# A minibinder against a DUF6881 domain-containing protein

The binder covered a surface where strands, loops and a helix of the target meet, mixing aromatic and aliphatic side chains with several acidic ones. The target was a DUF6881 domain-containing protein from Pseudomonadota, possibly just one domain of it. All structures and binding effects described here were computed, and none was measured in a laboratory.

Target sequence: MRYIDVEWKHDFNYEPTRLVSEIGPDGYEIRKLEFFPDGLVGFAFESIESLNTRLGIDMVPSLEEINSQEEFQGKSTSKEQFELLWHKHVPSSS

Starting 69-residue minibinder: SLKEIIREIAYEAAGEDPYFAQFILKPVLESYLEKGNAEEEIKKYNPEIRKLLKEYLEKFKEKIKEENQ

Predicted complex (target, then binder):
């Protein structure tokens, strides 16, 4: 399992500015949080989705690839940090 | 400009998956703009991703035609 926390720098109102992902051994997202400019938080896990947040359609890029684009700044995080964010923002999990 | 069109298409695709849009689709469109062909880049991906890439590539080709009118 990998956990990443990715900032996406842009001025658009309807795209997330922060993506936090739990990534399985096969490289696909298992759980995702998206933070939007208006303060709303989307989430996705299996068939559970909120707002327009959806799990990724292919393998998540490496942090090296993500950080190669100046609009993106990603870092590794931990399962513990991910669980804190998940439980804070996903009502059925608290 | 054609690069601006690529940015617009990639922004639109980010609604589905920001990583697909910015790290897969955008480079494929840039390769097409540079080389006139993106088949080698598209072949690297599984059939579902290839289908989606081809759909956005056709959208890019249509916008190029509109820009030239």
């Amino acid at each position: 399992m990998r956990y990443i926390d990715v900032e996406w720098k842009h001025d658009f109102n309807y795209e997330p500015t922060r993506l936090v992902s739990e990534i399985g051994p096969d490289g696909y997202e298992i759980r995702k949080l998206e933070f939007f400019p208006d303060g709303l938080v989307g989430f996705a896990f299996e068939s559970i989705e909120s707002l327009n947040t959806r799990l990724g359609i292919d393998m998540v890029p490496s942090l090296e690839e993500i950080n190669s684009q100046e609009e993106f700044q990603g870092k590794s995080t931990s399962k513990e940090q991910f669980e804190l964010l998940w439980h804070k923002h996903v009502p059925s999990s608290s | 400009s054609l690069k601006e069109i690529i940015r617009e298409i990639a922004y639109e695709a980010a609604g589905e998956d920001p990583y697909f849009a910015q790290f897969i689709l955008k480079p494929v469109l840039e390769s097409y703009l540079e080389k006139g062909n993106a088949e080698e880049e598209i072949k690297k991906y599984n059939p579902e991703i290839r289908k989606l890439l081809k759909e956005y590539l056709e959208k890019f080709k249509e916008k190029i035609k509109e820009e030239n009118q």

Each candidate was built from, and compared with, the best design so far, called the incumbent. Changes always refer to the binder.

## Candidate 1: A14G, Y19G, F20R

Binder Ala14, in helix 1, lay against target Trp8 and Glu15. In helix 2, Tyr19 contacted target Leu19, Val60, Pro61 and Ile66, and Phe20 met target Ile57. The changes were a large loss for predicted binding, and the starting design stayed. No reliable pose emerged. Stripping away hydrophobic surface probably hurt, and glycines can also destabilize helices.

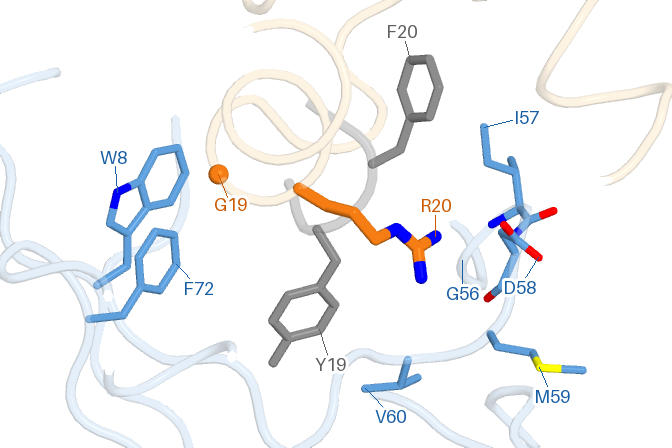
Y19G and F20R laid onto the earlier pose near target Trp8, Ile57 and Val60, with old side chains gray, new ones orange and target residues blue. Throughout, dashed lines are the polar contacts of just the one model drawn; the text follows the consensus of the predictions, so the two can differ.

## Candidate 2: E16L, Q22M, K26R

Binder Glu16 grazed target Arg54, and Lys26 grazed target Glu71. Gln22 rested on target Trp8 and Phe72, its backbone hydrogen-bonded to target Gln69. Together the changes strengthened predicted binding and were carried forward. Leu16 reached target Ile57, while Met22 kept the old contacts with a greasier side chain, plausibly better suited to aromatic rings. Arg26 added a hydrogen bond to target Gln69 and a salt bridge to Glu71. Any of the three could have helped.

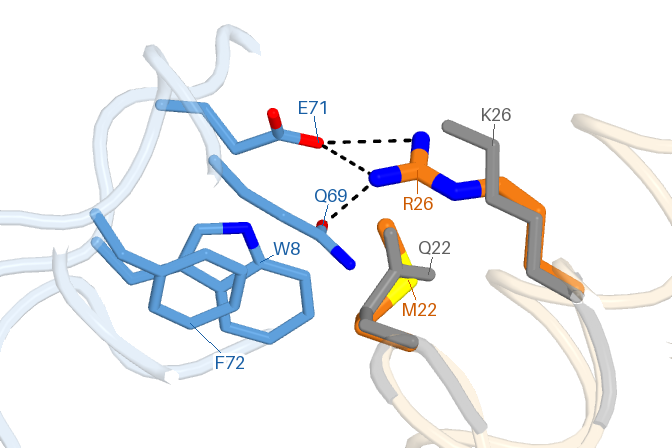
Q22M and K26R beside target Trp8, Gln69, Glu71 and Phe72.

## Candidate 3: L16Y, P18I, F20P

Binder Leu16 and Phe20 both touched target Ile57, and Pro18 sat against target Trp8 and Leu19. For this variant, predicted binding strength shrank sharply, and the incumbent stood. Tyr16 found no stable partner, Ile18 exchanged target Leu19 for Pro16, and Pro20 only brushed target Asp58. Neighboring contacts also disappeared, suggesting that relocating the proline distorted the start of helix 2.

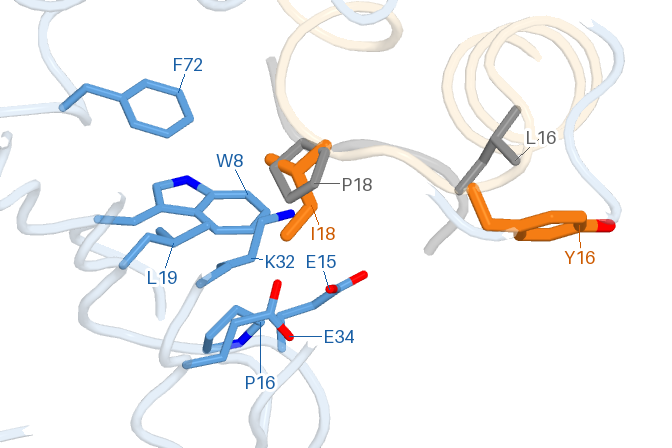
P18I and L16Y with target Trp8, Pro16 and Leu19.

## Candidate 4: G15F, Y19W

Binder Gly15 made a backbone hydrogen bond to target Glu15, and Tyr19 occupied the hydrophobic patch around target Leu19 and Val60. Modelled binding improved, and this pair became part of the incumbent. Trp19 kept the tyrosine's partners, extended to target Ile4 and Val6, and hydrogen-bonded to target Glu29. The larger indole probably filled the site better while supplying a donor for the acid. Phe15 met target Tyr14, and binder Tyr11 gained hydrogen bonds to target Trp8 and Glu71, so the credit could not be assigned to tryptophan alone.

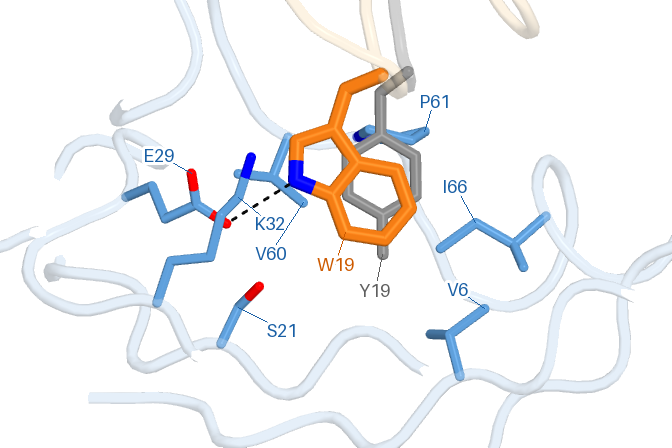
Y19W among target Val6, Glu29, Val60, Pro61 and Ile66.

## Candidate 5: F15L, I49H

Binder Phe15 leaned on target Tyr14, and Ile49, in helix 4, touched target Ile57 and Asp58. Predicted affinity declined steeply from the incumbent, which was kept. Leu15 made a backbone hydrogen bond to target Glu15 but missed Tyr14. His49 hydrogen-bonded to target Asp58 but left Ile57. The polar contacts apparently did not repay the lost packing.

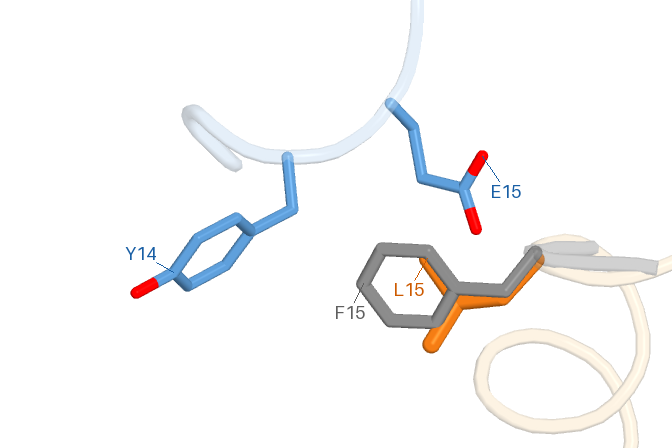
F15L beside target Tyr14 and Glu15.

## Candidate 6: Y11F, F20Y, R26E

Binder Tyr11 hydrogen-bonded to target Trp8 and Glu71 and nestled against Trp8, His10 and Phe12. Phe20 touched target Ile57, and Arg26 held target Gln69 and Glu71. The changes were a loss for computed binding and were dropped. Phe11 kept the packing without the hydrogen bonds, and Tyr20 still met target Ile57. Glu26 had no lasting contact, probably repelled by target Glu71, which paired with binder Arg7 instead.

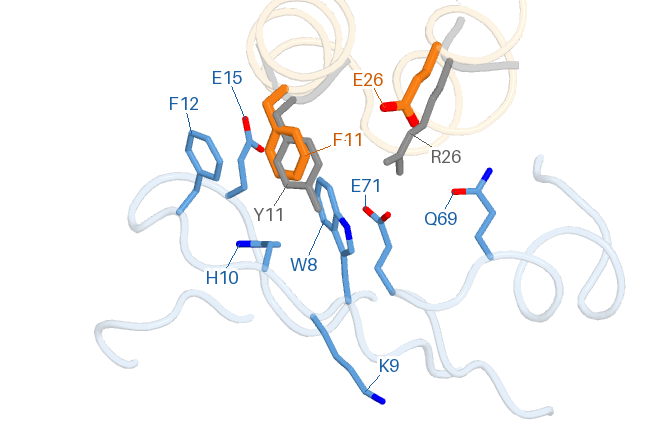
Y11F and R26E near target Trp8, Phe12, Gln69 and Glu71.

## Candidate 7: F15L, F20Y, M22T

Binder Phe15 contacted target Tyr14, Phe20 contacted target Ile57, and Met22 spanned target Trp8 and Phe72. The changes greatly weakened predicted binding, leaving the incumbent in place. Leu15 only skimmed the surface, while Tyr20 kept its partner. Thr22 lost target Trp8 and the backbone bond to Gln69, and binder Tyr11 lost its hydrogen bonds. A short, branched threonine seemed a poor substitute for methionine's reach, although F15L may also have contributed.

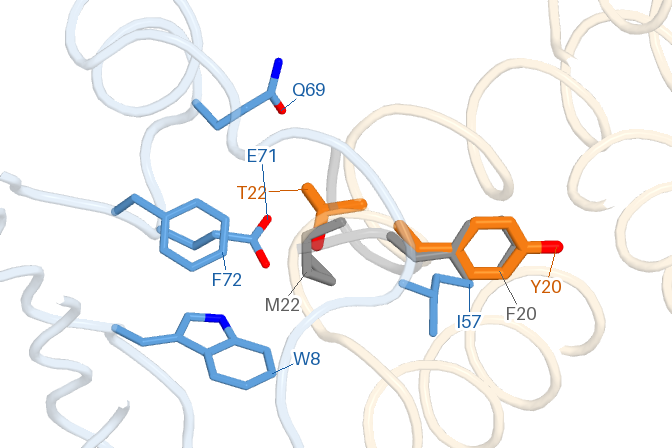
M22T and F20Y with target Trp8, Ile57, Gln69 and Phe72.

## Candidate 8: A14Y, I49K

Binder Ala14 sat against target Trp8, and Ile49 against target Ile57 and Asp58. For this variant, expected binding strength fell a long way, and it was set aside. The binder could not be placed with confidence. Tyrosine may have been too bulky beside the target tryptophan, or lysine a poor partner for the target isoleucine.

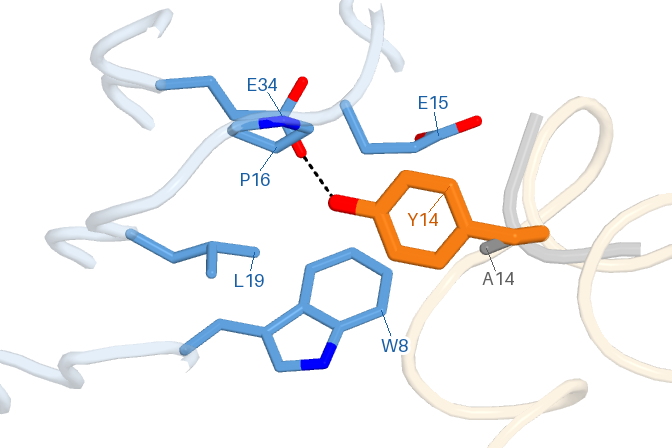
A14Y near target Trp8, Glu15 and Pro16.

## Candidate 9: A21G, E67Y

Neither binder Ala21, in helix 2, nor Glu67, in helix 4, touched the target consistently. Modelled binding improved, and both changes were retained. The new residues also stayed clear of the target, so the contacts did not explain the gain.

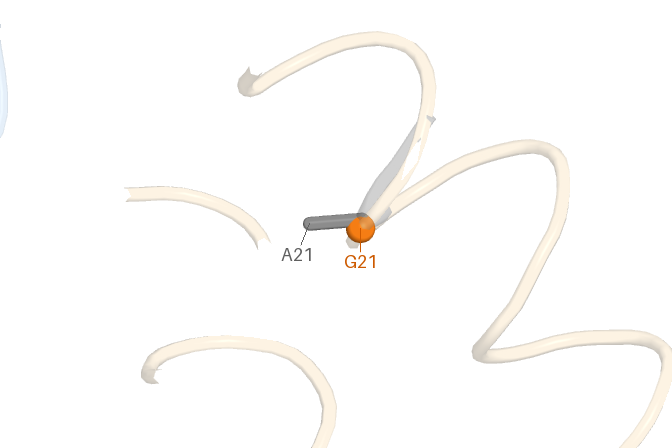
A21G, with no target residue close enough to be drawn.

## Candidate 10: A14K, M22A

In the new incumbent, binder Ala14 only brushed target Trp8 and Glu15, while Met22 still covered target Trp8 and Phe72. Predicted affinity dropped far below the incumbent's, and neither change was kept. Lys14 touched target Trp8 and formed a salt bridge with Glu71, but binder Tyr11 lost its hold on target Trp8 and His10. Ala22 kept target Phe72 and Gln69 while losing Trp8. Lysine may have displaced the tyrosine as alanine left a gap.

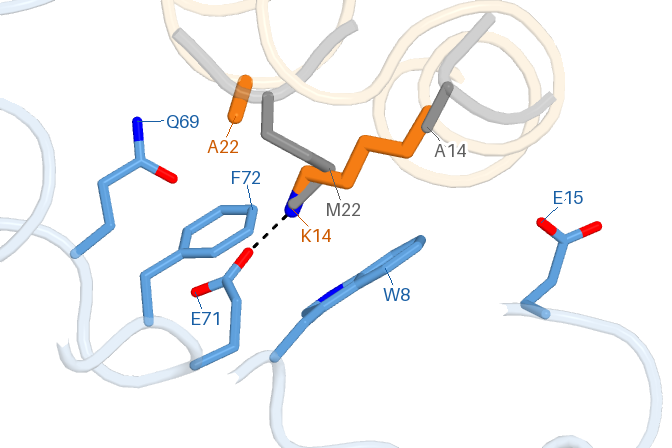
M22A and A14K around target Trp8, Glu71 and Phe72.

## Candidate 11: Y11H, R26M

Binder Tyr11 hydrogen-bonded to target Trp8 and Glu71, and Arg26 to target Gln69, alongside its salt bridge with Glu71. The pair was a loss for predicted binding and was discarded. His11 still met target Trp8 and Phe12 but bonded to Glu15 instead, and Met26 merely grazed target Gln69. As in candidate 6, binder Arg7 picked up target Glu71, apparently without making up the difference.

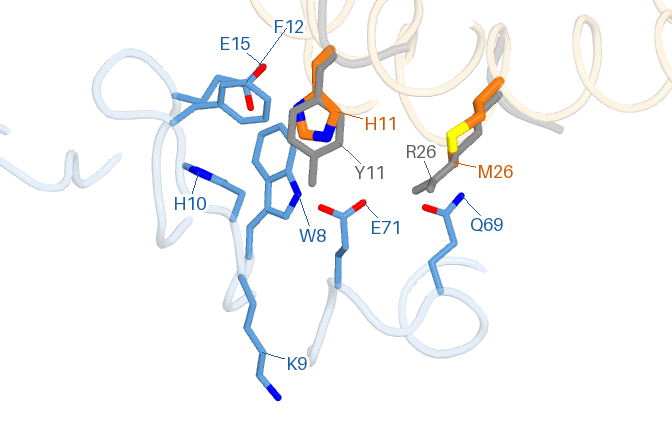
Y11H and R26M near target Trp8, Glu15, Gln69 and Glu71.

## Candidate 12: L16E, W19S, M22I

Binder Leu16 now lightly touched target Arg54 and Ile57. Trp19 filled the hydrophobic patch and also reached target Lys32, and Met22 lay on target Trp8 and Phe72. The changes severely weakened computed binding and were not adopted. No dependable pose was found. As in candidate 1, removing the large ring at position 19 was the likeliest cause, though it was not tested alone.

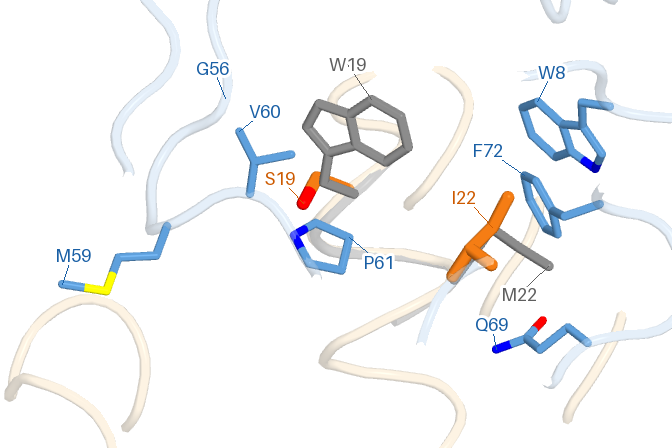
W19S and M22I laid onto the earlier pose near target Trp8, Val60, Pro61 and Phe72.

## Candidate 13: P18L, Y45E

Binder Pro18 contacted target Trp8 and Leu19, and the loop residue Tyr45 skirted target Asp58. For this variant, predicted binding strength shrank markedly, and the incumbent held. Leu18 added target Phe72, but binder Tyr11 lost its hydrogen bond to target Trp8, perhaps because the larger residue shifted the fit. Glu45 placed a negative charge near target Asp58, a likely source of repulsion.

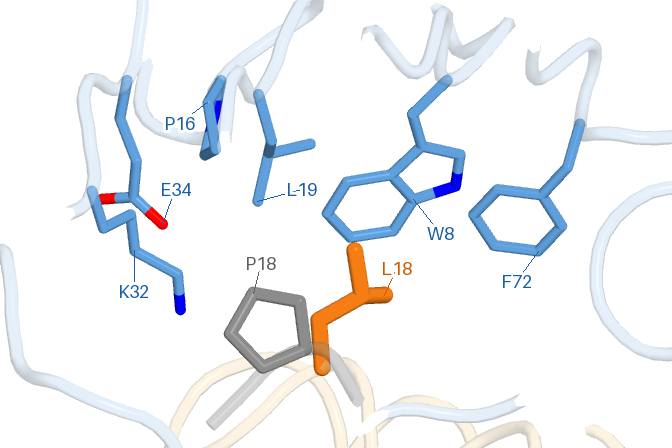
P18L among target Trp8, Leu19 and Phe72.

## Candidate 14: Y11F, I49Q

Binder Tyr11 bonded to target Trp8 and Glu71, and Ile49 rested on target Ile57 and Asp58. Modelled binding worsened greatly, and the changes were dropped. Phe11 again packed without hydrogen bonds. Gln49 bonded to target Asp58, but both it and binder Phe20 lost target Ile57, and binder Asp17 came close to the like charge of target Asp58. Hydrophobic cover on this target loop seemed more valuable than a hydrogen bond.

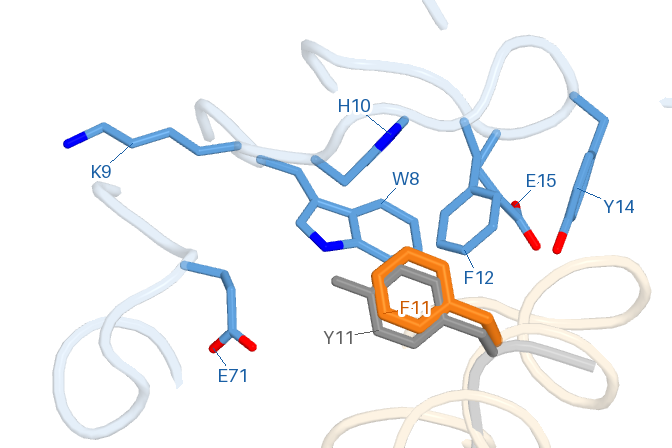
Y11F beside target Trp8, His10, Phe12 and Glu71.

## Candidate 15: L16V, Y45W

Binder Leu16 made glancing contact with target Arg54 and Ile57, as did Tyr45 with target Asp58. Expected affinity declined from the incumbent, which remained. Val16 fell short of target Ile57. Trp45 settled on target Asp58 while binder Ile24 and Ile49 lost it, so the bigger ring may simply have displaced existing contacts.

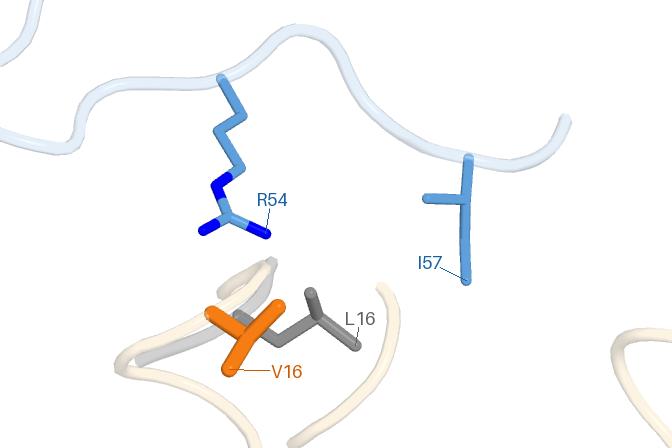
L16V near target Arg54 and Ile57.

## Candidate 16: R7L, L16G, I49V

Binder Arg7 brushed target Phe12 and Glu71, Leu16 brushed target Arg54 and Ile57, and Ile49 contacted target Ile57 and Asp58. The set was a loss for predicted binding and was not kept. Leu7 grazed only target Glu71, which no longer hydrogen-bonded to binder Tyr11, and Gly16 left target Ile57. Val49 kept both partners, perhaps explaining why the decline was milder than in candidates with polar residues there.

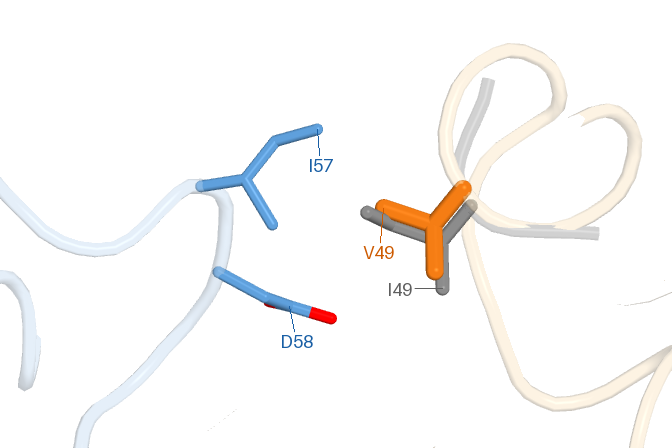
I49V against target Ile57 and Asp58.

## Candidate 17: F15M, F23L

Binder Phe15 now lay against target Asn52, its backbone bonded to target Glu15. Phe23 contacted target Pro61, Glu65, Ile66, Gln69 and Phe72. The changes strongly weakened predicted binding, and the incumbent stayed. Met15 touched target Tyr14 and made backbone bonds to Glu15 and Arg54, while Leu23 kept all the old partners. Binder Trp19 lost target Ile4, and Ile24 lost target Asp58. The contacts poorly explained so large a drop, though the aromatic rings may have fitted more snugly.

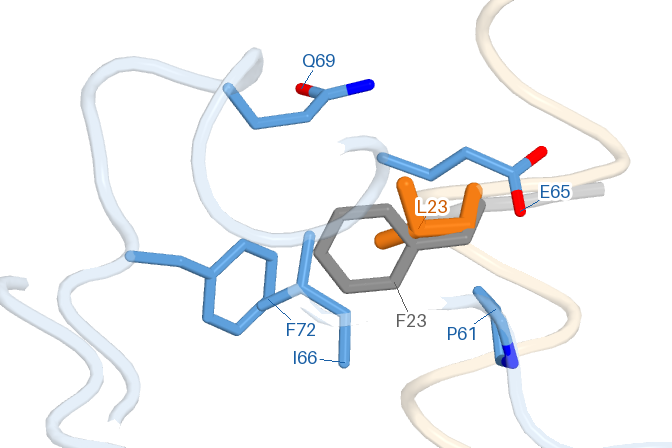
F23L among target Pro61, Glu65, Ile66, Gln69 and Phe72.

## The final design

Candidate 9 was the best overall, with a confidently modelled interface and far better predicted binding than the start. It carried G15F, E16L, Y19W, A21G, Q22M, K26R and E67Y.

Final sequence: SLKEIIREIAYEAAFLDPWFGMFILRPVLESYLEKGNAEEEIKKYNPEIRKLLKEYLEKFKEKIKEYNQ

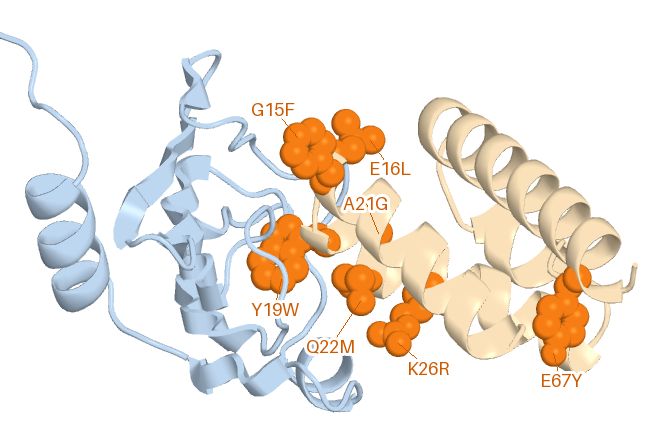
The final complex, with the target pale blue, the binder pale orange and side chains that differ from the start as orange spheres.

## What the target wants

The predictions favored a hydrophobic core on binder helix 2: tryptophan at 19 for the patch around target Leu19 and Val60, methionine at 22 across target Trp8 and Phe72, and phenylalanine at 23 against target Pro61 and Ile66. Proline at 18 and alanine at 14 suited the space beside target Trp8, and phenylalanine was preferred at 15.

At the edges, they favored binder Tyr11 and Arg26, both able to donate hydrogen bonds to target Glu71. The target's Ile57–Asp58 loop was best covered by hydrophobic binder residues (Leu16, Phe20, Ile24 and Ile49), with binder Asp17 bonding to its backbone.

They disfavored small residues at binder positions 19 and 22, bulk at 14 and 18, proline at 20, polar residues at 49, and new acids facing target Asp58 or Glu71. Every candidate combined changes, so these single-position preferences remain inferences.